Researcher: The site features a tyrosine in a proline-rich loop of the target, a copper amine oxidase-like N-terminal domain-containing protein from an unclassified Clostridium. The binder is a helical minibinder of 92 residues.

The target sequence is: MSSLSYSQITGTISEITSYEKNCCHQLISINTAYGPASIVLSPNTYVAENETLCPGMTITAFYDTNQPVPLIYPPRYQAVAIAVLKDDETVALHYFNNNLVASDDSLVLNLSESTVIKTANGQYYNCKPGGNILLVYYHTTTRSIPPQTTPHKIIVFCQY

The starting binder is: QSLEEKFREYMAKLERLAKKLGLKNANFLFIYVPKLVENPDPFEELVEEVENEPDKKKALEKFLAFFKKNFPDDERGIRKLERKVEKAIKSQ

Here is the predicted structure of the unmutated complex.
């Protein structure tokens, strides 16, 4: 659980095609600030808020950094989760402990009364969200080390 | 000689440097490769400097300085690299 390591790539979708002739898998081409990348979406990929992805959307894709990336161009990443970004949102995916500190010390969360917390299947979450993998939506952070933020939205990936 | 072959070559060079430097999970740097191919001389100099630097801490500092200089507007990506370099230095 806390051994999971995610990285992320953000870009604007330019094209979506079938991947390996399988309609349940898609190859999502994105343009990033530094060049193209490809994201593989599979049936196991969590697409936040049931969004239907289409060209023109800005997304962040998260992938498991423990998996190798083939040396092909453009770089191709297997997505575990995809979020559609709105209005200059930033998203992060980490395990957060009970003090709401990300497992890699990259971010600390200070919740507000306006923070919307839901489960991955869209139900309101009424408990403290720490101790879970969280998809966290925010705009700005403090300049502290680690940076702190008050997110406007959190999606909780509950353990079974 | 094709552009795609050059891109793959640079991805392989980045992977080799990251492995030598003990930087785990550094494939997020591949996103920068198109820009590195557009201006190859500074990157080729970095590869030589890192591969010929016996002091791992100095090599890590040169690696980080290169990306901070060439991609200063990617604050998120640069901070991620900084954290990885700090961890790699501490694990020596």
């Amino acid at each position: 659980m806390s051994s999971l390591s995610y990285s992320q790539i953000t870009g604007t979708i330019s094209e979506i095609t079938s991947y390996e002739k399988n309609c349940c898998h898609q190859l999502i081409s994105i343009n990033t600030a530094y060049g193209p990348a490809s994201i593989v979406l599979s049936p196991n990929t969590y697409v936040a808020e049931n969004e239907t992805l289409c060209p023109g959307m800005t997304i962040t894709a998260f992938y498991d950094t423990n998996q190798p990336v083939p040396l092909i161009y453009p770089p191709r990443y297997q997505a575990v989760a995809i979020a559609v970004l709105k209005d200059d949102e930033t998203v992060a995916l980490h395990y957060f402990n009970n003090n709401l500190v990300a497992s890699d010390d990259s971010l600390v969360l200070n919740l507000s009364e306006s923070t919307v917390i839901k489960t991955a299947n869209g139900q309101y979450y009424n408990c403290k969200p720490g101790g879970n993998i969280l998809l966290v939506y925010y705009h700005t952070t403090t300049r502290s080390i680690p940076p702190q933020t008050t997110p406007h939205k959190i999606i909780v990936f509950c353990q079974y | 000689q094709s552009l795609e072959e050059k891109f793959r070559e640079y991805m392989a060079k980045l992977e080799r440097l990251a492995k030598k430097l003990g930087l785990k999970n550094a494939n997020f740097l591949f996103i920068y490769v198109p820009k590195l191919v557009e201006n190859p001389d500074p990157f080729e100099e970095l590869v030589e400097e890192v591969e010929n630097e016996p002091d791992k801490k100095k090599a890590l500092e040169k690696f980080l300085a290169f990306f901070k200089k060439n991609f200063p507007d990617d604050e998120r990506g640069i901070r991620k690299l900084e954290r990885k370099v700090e961890k790699a230095i501490k694990s020596q």

How do they meet?

Modeller: That tyrosine is the target's Tyr73. The binder's first helix lies against it and its neighbours Leu71 and Ile72. The second helix reaches the target's Val69, Pro75 and Tyr34, and the fifth offers polar side chains to Ser7 and Tyr138. All structures and shifts in binding here are computed, not measured.

Researcher: What do R83H and K87R do to the starting binder?

Modeller: They are predicted to weaken binding. In the fifth helix, Arg83 rests against the target's Ser106, whereas histidine only grazes Asp104 and Asp105. Position 87 has no lasting contact either way, and the binder's Phe30 loses touch with the target's Pro75. A long, positive arginine may suit that acidic loop better, though the changes are not separated. The starting design remains the parent, the best so far, on which each variant is built.

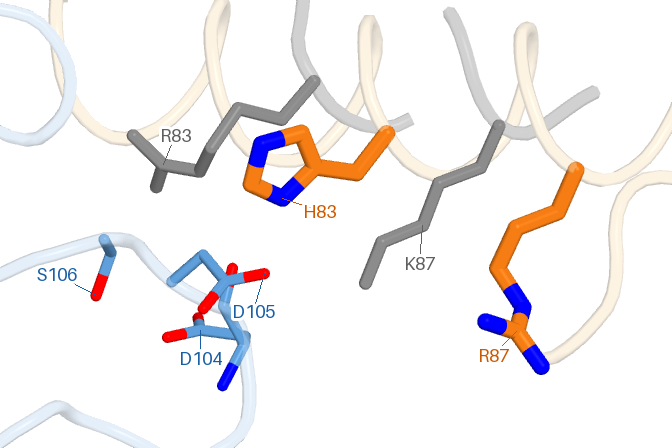
R83H and K87R near the target's Asp104, Asp105 and Ser106, with old side chains gray, new ones orange and target residues blue. In every panel, a dashed line is a polar contact in that particular model; only those that persist from model to model count as bonds in the text.

Researcher: And F7A, in the first helix?

Modeller: Predicted binding is improved. Alanine touches the target's Tyr73 just as phenylalanine does, and the binder's Pro34 and Lys35 gain contact with the target's Tyr34. Perhaps removing the bulky ring lets the binder settle more snugly. This variant becomes the parent.

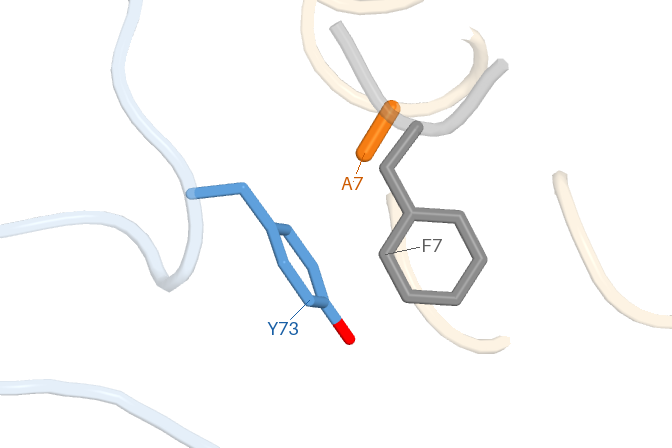
F7A beside the target's Tyr73.

Researcher: What about E15D with F30D?

Modeller: That pair is expected to reduce affinity sharply. Phe30, in the second helix, covers the target's Val69, Leu71 and Pro75, while aspartate keeps only Pro75. The binder's Asn27 also loses its hydrogen bond to the backbone of the target's Gln67. Position 15 merely brushes the target's Leu71 in either form. Putting a charge against a hydrophobic patch is the likely cost, although E15D may contribute. Neither change is kept.

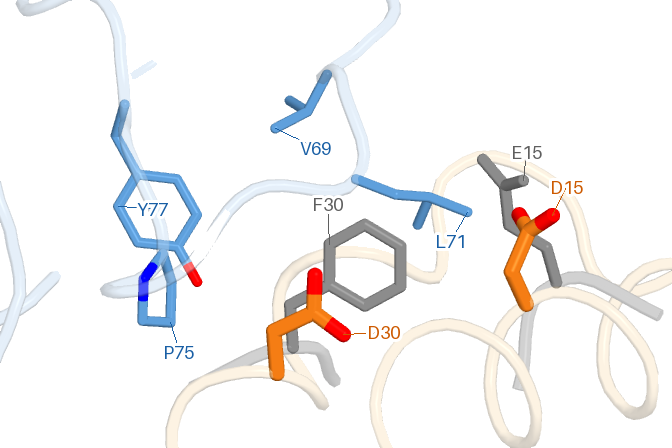
F30D and E15D, with the target's Val69, Leu71, Pro75 and Tyr77.

Researcher: How does the variant with D73Y and R79Y fare?

Modeller: It is predicted to impair binding, so the parent stays. The binder's Tyr79 hydrogen-bonds to the backbone of the target's Asp105 and lies against Ser106 and Pro147, where arginine only skims Pro147. However, the binder's Arg83 loses a hydrogen bond to the target's Asp104 backbone, and loop position 73 gives up its faint contact with the target's Tyr34. The new contacts may come at the expense of existing ones.

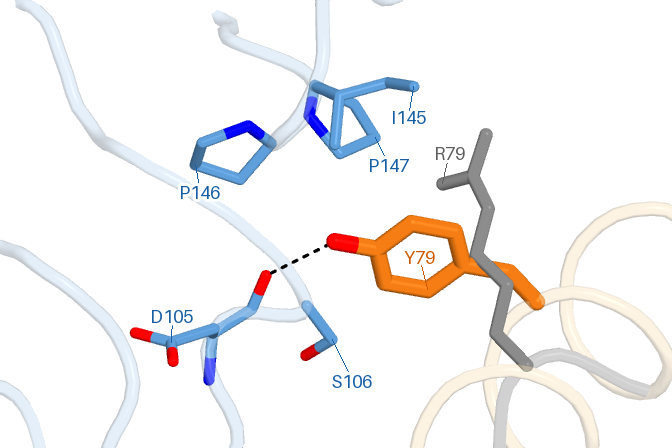
R79Y with the target's Asp105, Ser106, Ile145, Pro146 and Pro147.

Researcher: Suppose the parent takes E15T and F71L.

Modeller: Predicted binding is greatly reduced, and both are dropped. Leucine at the binder's loop position 71 still meets the target's Tyr34, threonine at 15 still grazes the target's Leu71, and the binder's Leu3 gains contact with the target's Tyr73. These contacts don't explain the loss. An aromatic ring may fit Tyr34 better, or threonine, a poorer helix former, may unsettle the first helix.

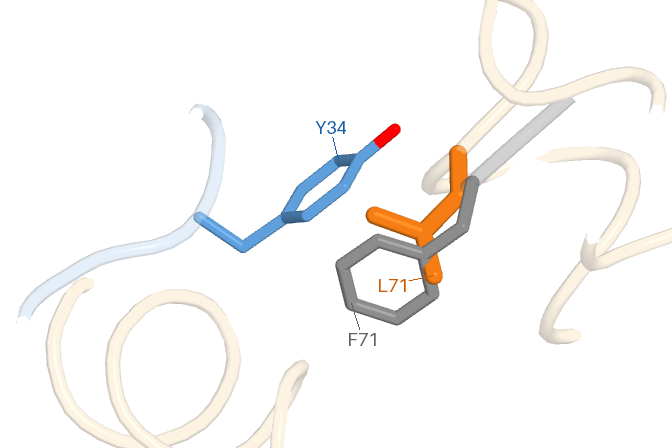
F71L next to the target's Tyr34.

Researcher: What happens with M11I and N27Q?

Modeller: Together they are predicted to weaken binding substantially. In the first helix, Met11 touches the target's Leu71 and Ile72. Isoleucine trades Ile72 for Tyr73, and the binder's Arg8 comes away from Leu71. Glutamine at 27 keeps asparagine's contacts with the target's Gln67 and Val69 and adds a hydrogen bond to the Thr65 backbone. Flexible methionine may follow this loop better than branched isoleucine, but either change could be responsible. The parent stands.

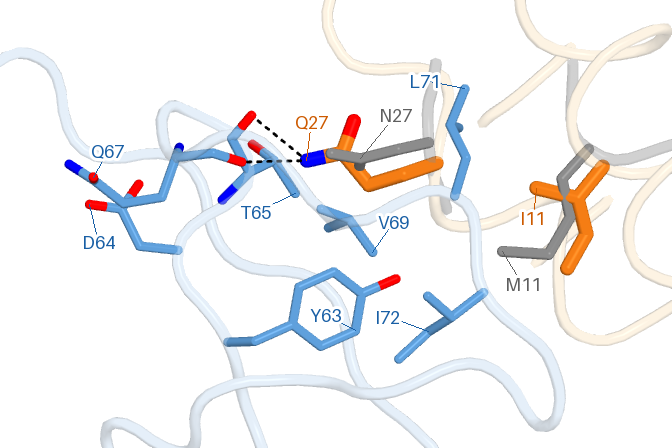
N27Q and M11I, with the target's Tyr63, Asp64, Thr65, Gln67, Val69, Leu71 and Ile72.

Researcher: And L3F with R8E, both in the first helix?

Modeller: They are expected to enhance affinity. Leu3 has no persistent contact in the parent, but phenylalanine reaches the target's Tyr73. At position 8, arginine lies along the target's Leu71 and Ile72, whereas glutamate touches Ile72 and Tyr73 and hydrogen-bonds to the Tyr73 backbone. The binder's Ile31 and Pro34 lose contact with the target's Tyr34 and Gly35, respectively. Holding Tyr73 by both ring and backbone plausibly outweighs that. Both changes carry forward, sharing the credit.

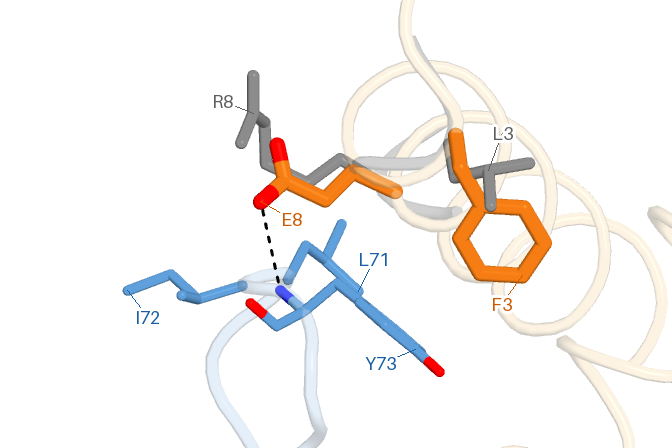
R8E and L3F beside the target's Leu71, Ile72 and Tyr73.

Researcher: What does F30V do alone?

Modeller: Predicted binding is reduced. Valine touches the target's Tyr77 but gives up Val69, Leu71 and Pro75, although the binder's Ile31 regains the target's Tyr34. Since valine is also hydrophobic, this patch seems to need size and reach as well. Phe30 stays.

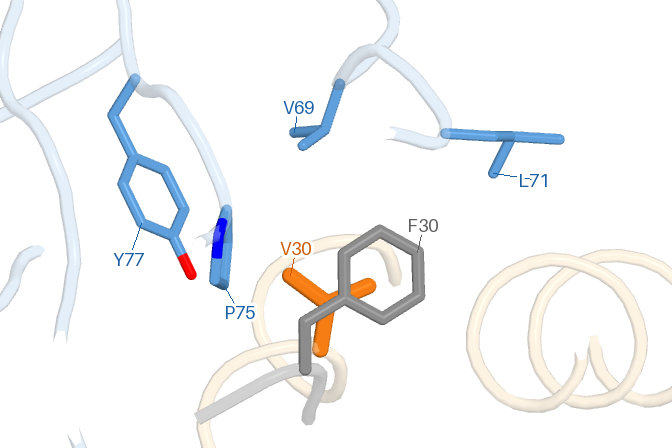
F30V with the target's Val69, Leu71, Pro75 and Tyr77.

Researcher: And E75D, in the fifth helix?

Modeller: Predicted binding is essentially unchanged. Neither side chain holds a contact with the target, so shortening it while keeping the charge probably matters little. The parent keeps Glu75.

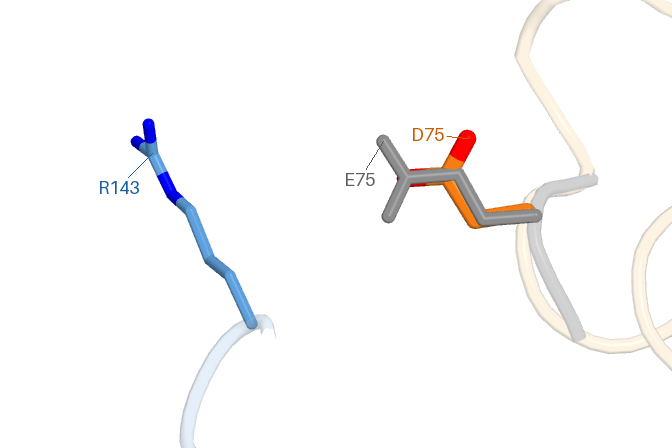
E75D and the target's Arg143.

Researcher: How about Y32Q with R76Q?

Modeller: This variant is predicted to impair binding and is set aside. The binder's Tyr32 sits against the target's Tyr34, which glutamine hardly reaches, though the binder's Ile31 picks up that contact. Arg76 lightly touches the target's Thr90 and Tyr138, while glutamine there only brushes Gln8. Losing the aromatic pairing, arginine's reach, or both could account for it.

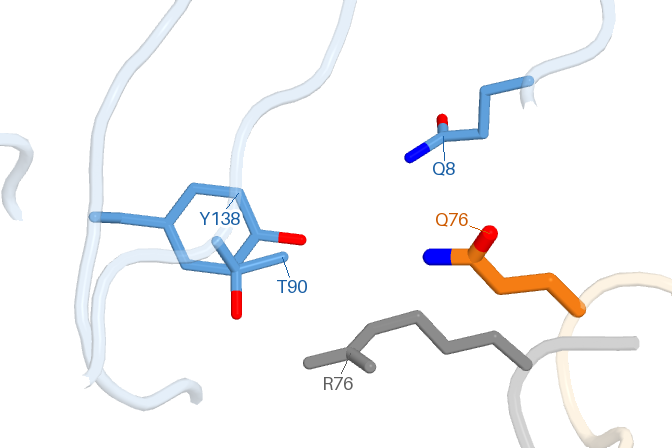
R76Q with the target's Gln8, Thr90 and Tyr138.

Researcher: What comes of E4K and F28E?

Modeller: They are predicted to strengthen binding, giving a new parent. In the second helix, Phe28 hydrogen-bonds through its backbone to the target's Tyr63, whereas glutamate lies against Ser7 and hydrogen-bonds to it. Lysine at position 4 has a looser contact with the target's Tyr73 than glutamate, and grazes Ile72. The serine hydroxyl is a reasonable partner for a carboxylate, but Lys4 might also help, perhaps by pairing with the binder's Glu8 one turn away.

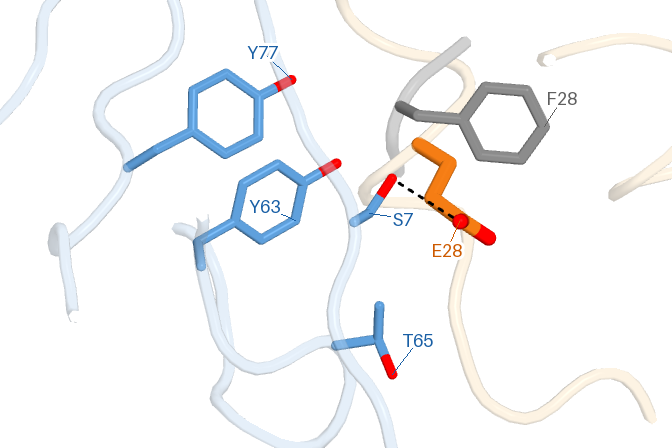
F28E with the target's Ser7, Tyr63, Thr65 and Tyr77.

Researcher: Does N27D make a difference?

Modeller: Predicted binding stays about level. Aspartate keeps the contact with the target's Val69 and the backbone hydrogen bond to Tyr77, but loses the bond to the Gln67 backbone, presumably because it lacks asparagine's donor group. The binder's Lys4 gains a hydrogen bond to the target's Tyr73 backbone, which may compensate. Asn27 is retained.

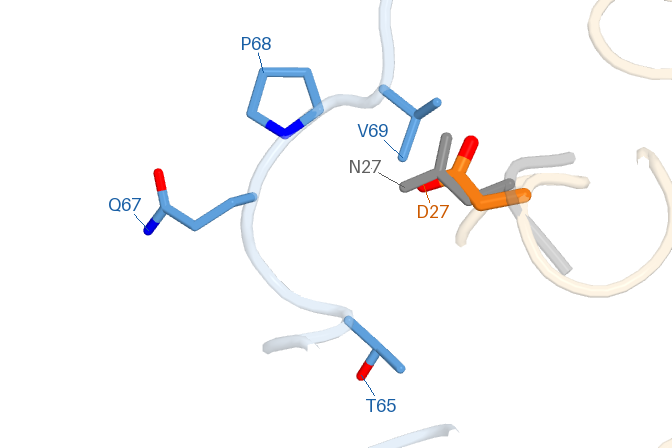
N27D with the target's Thr65, Gln67, Pro68 and Val69.

Researcher: And E28Q with D74E?

Modeller: Again, predicted binding is about the same, and the parent stays. Glutamine loses the hydrogen bond to the target's Ser7, only skimming it and Tyr63. The binder's loop position 74 touches the target's Tyr34 with either acid, and Lys4 again bonds to the target's Tyr73 backbone. The Ser7 bond therefore looks dispensable, or at least replaceable.

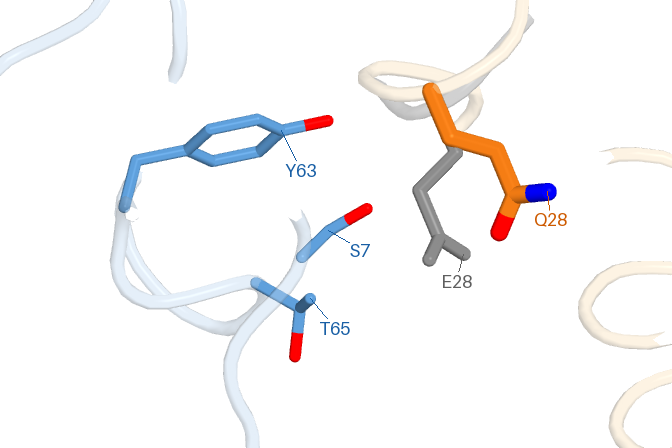
E28Q with the target's Ser7, Tyr63 and Thr65.

Researcher: What about E28F together with R76E?

Modeller: Affinity is expected to fall, so neither is adopted. Phe28 exchanges Ser7 for a backbone hydrogen bond to the target's Tyr63, which the binder's Asn27 also engages. Arg76 hydrogen-bonds to the target's Tyr138 in this parent, but glutamate just grazes Gln8. The binder's Asn25, Asn27 and Lys80 also lose their bonds to the target backbone at Thr65, Gln67 and Tyr6, respectively. Either change could be disturbing this polar network.

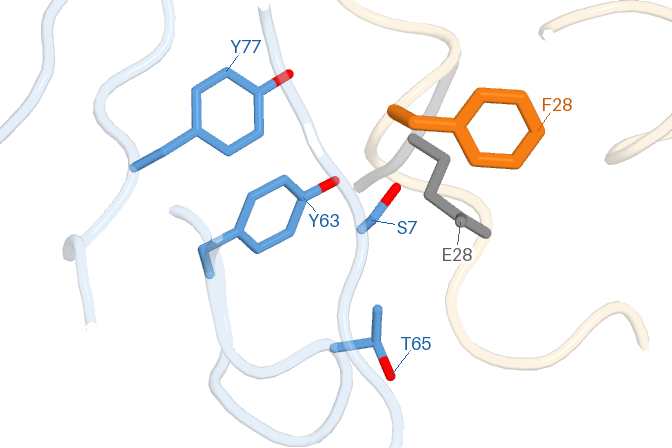
E28F with the target's Ser7, Tyr63, Thr65 and Tyr77.

Researcher: And E28F with P34A?

Modeller: Predicted binding is roughly unchanged, leaving the parent in place. Phe28 loses the bond to the target's Ser7 and only brushes Ser7, Tyr63 and Tyr77. Alanine at the binder's position 34 loosens proline's contact with the target's Tyr73. The binder's Asn25 loses its bond to the target's Thr65, while Arg76 gains one to Gln8. Because E28F is tolerated here, R76E becomes the likelier cause of the previous loss, though neither is isolated.

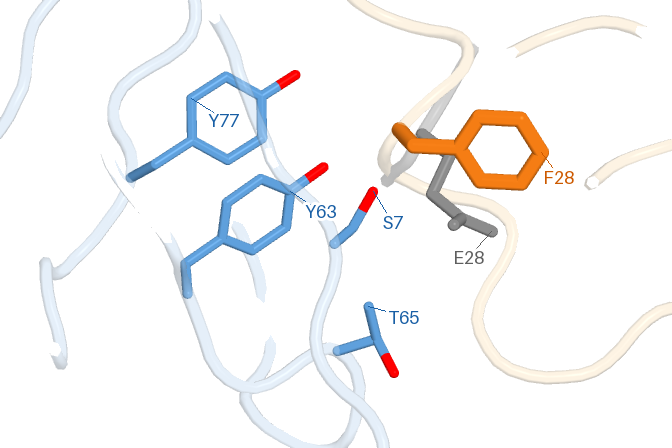
E28F shown with the target's Ser7, Tyr63, Thr65 and Tyr77.

Researcher: Which design is best overall?

Modeller: The one carrying L3F, E4K, F7A, R8E and F28E. Its predicted binding is greatly improved over the start, and its modelled interface is confident.

Its sequence is: QSFKEKAEEYMAKLERLAKKLGLKNANELFIYVPKLVENPDPFEELVEEVENEPDKKKALEKFLAFFKKNFPDDERGIRKLERKVEKAIKSQ

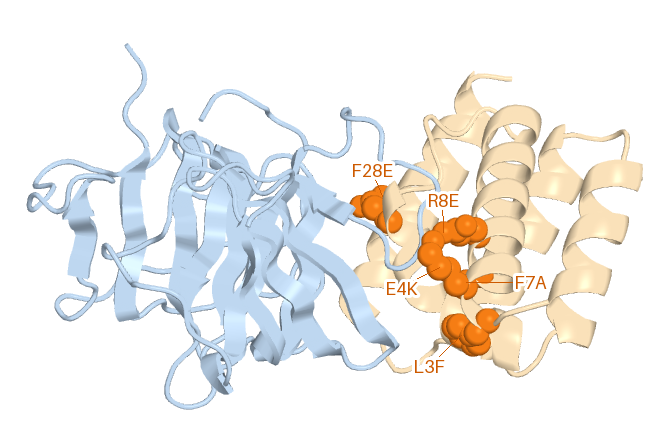
The final complex, with the target pale blue, the binder pale orange and the side chains that differ from the start as orange spheres.

Researcher: So what does this target want from a binder?

Modeller: The predictions favor a close fit around the target's loop from Val69 to Pro75. On the binder, that means a small residue at 7 and a large hydrophobic ring at 30, the preferences best supported by single changes. Paired changes suggest an aromatic at 3 and a glutamate at 8 to hold the target's Tyr73, with flexible methionine at 11. They also favor aromatics at 32 and 71 against the target's Tyr34, and arginines at 76 and 83 facing its Tyr138 and Asp104. The binder's positions 28 and 75 appear more tolerant, and 27 accepts asparagine or aspartate.

The predictions argue against phenylalanine at 7, a small or charged residue at 30, and removing those arginines. Replacing Glu15 also deserves caution, since both variants that do so lose heavily in predicted binding, albeit alongside other changes.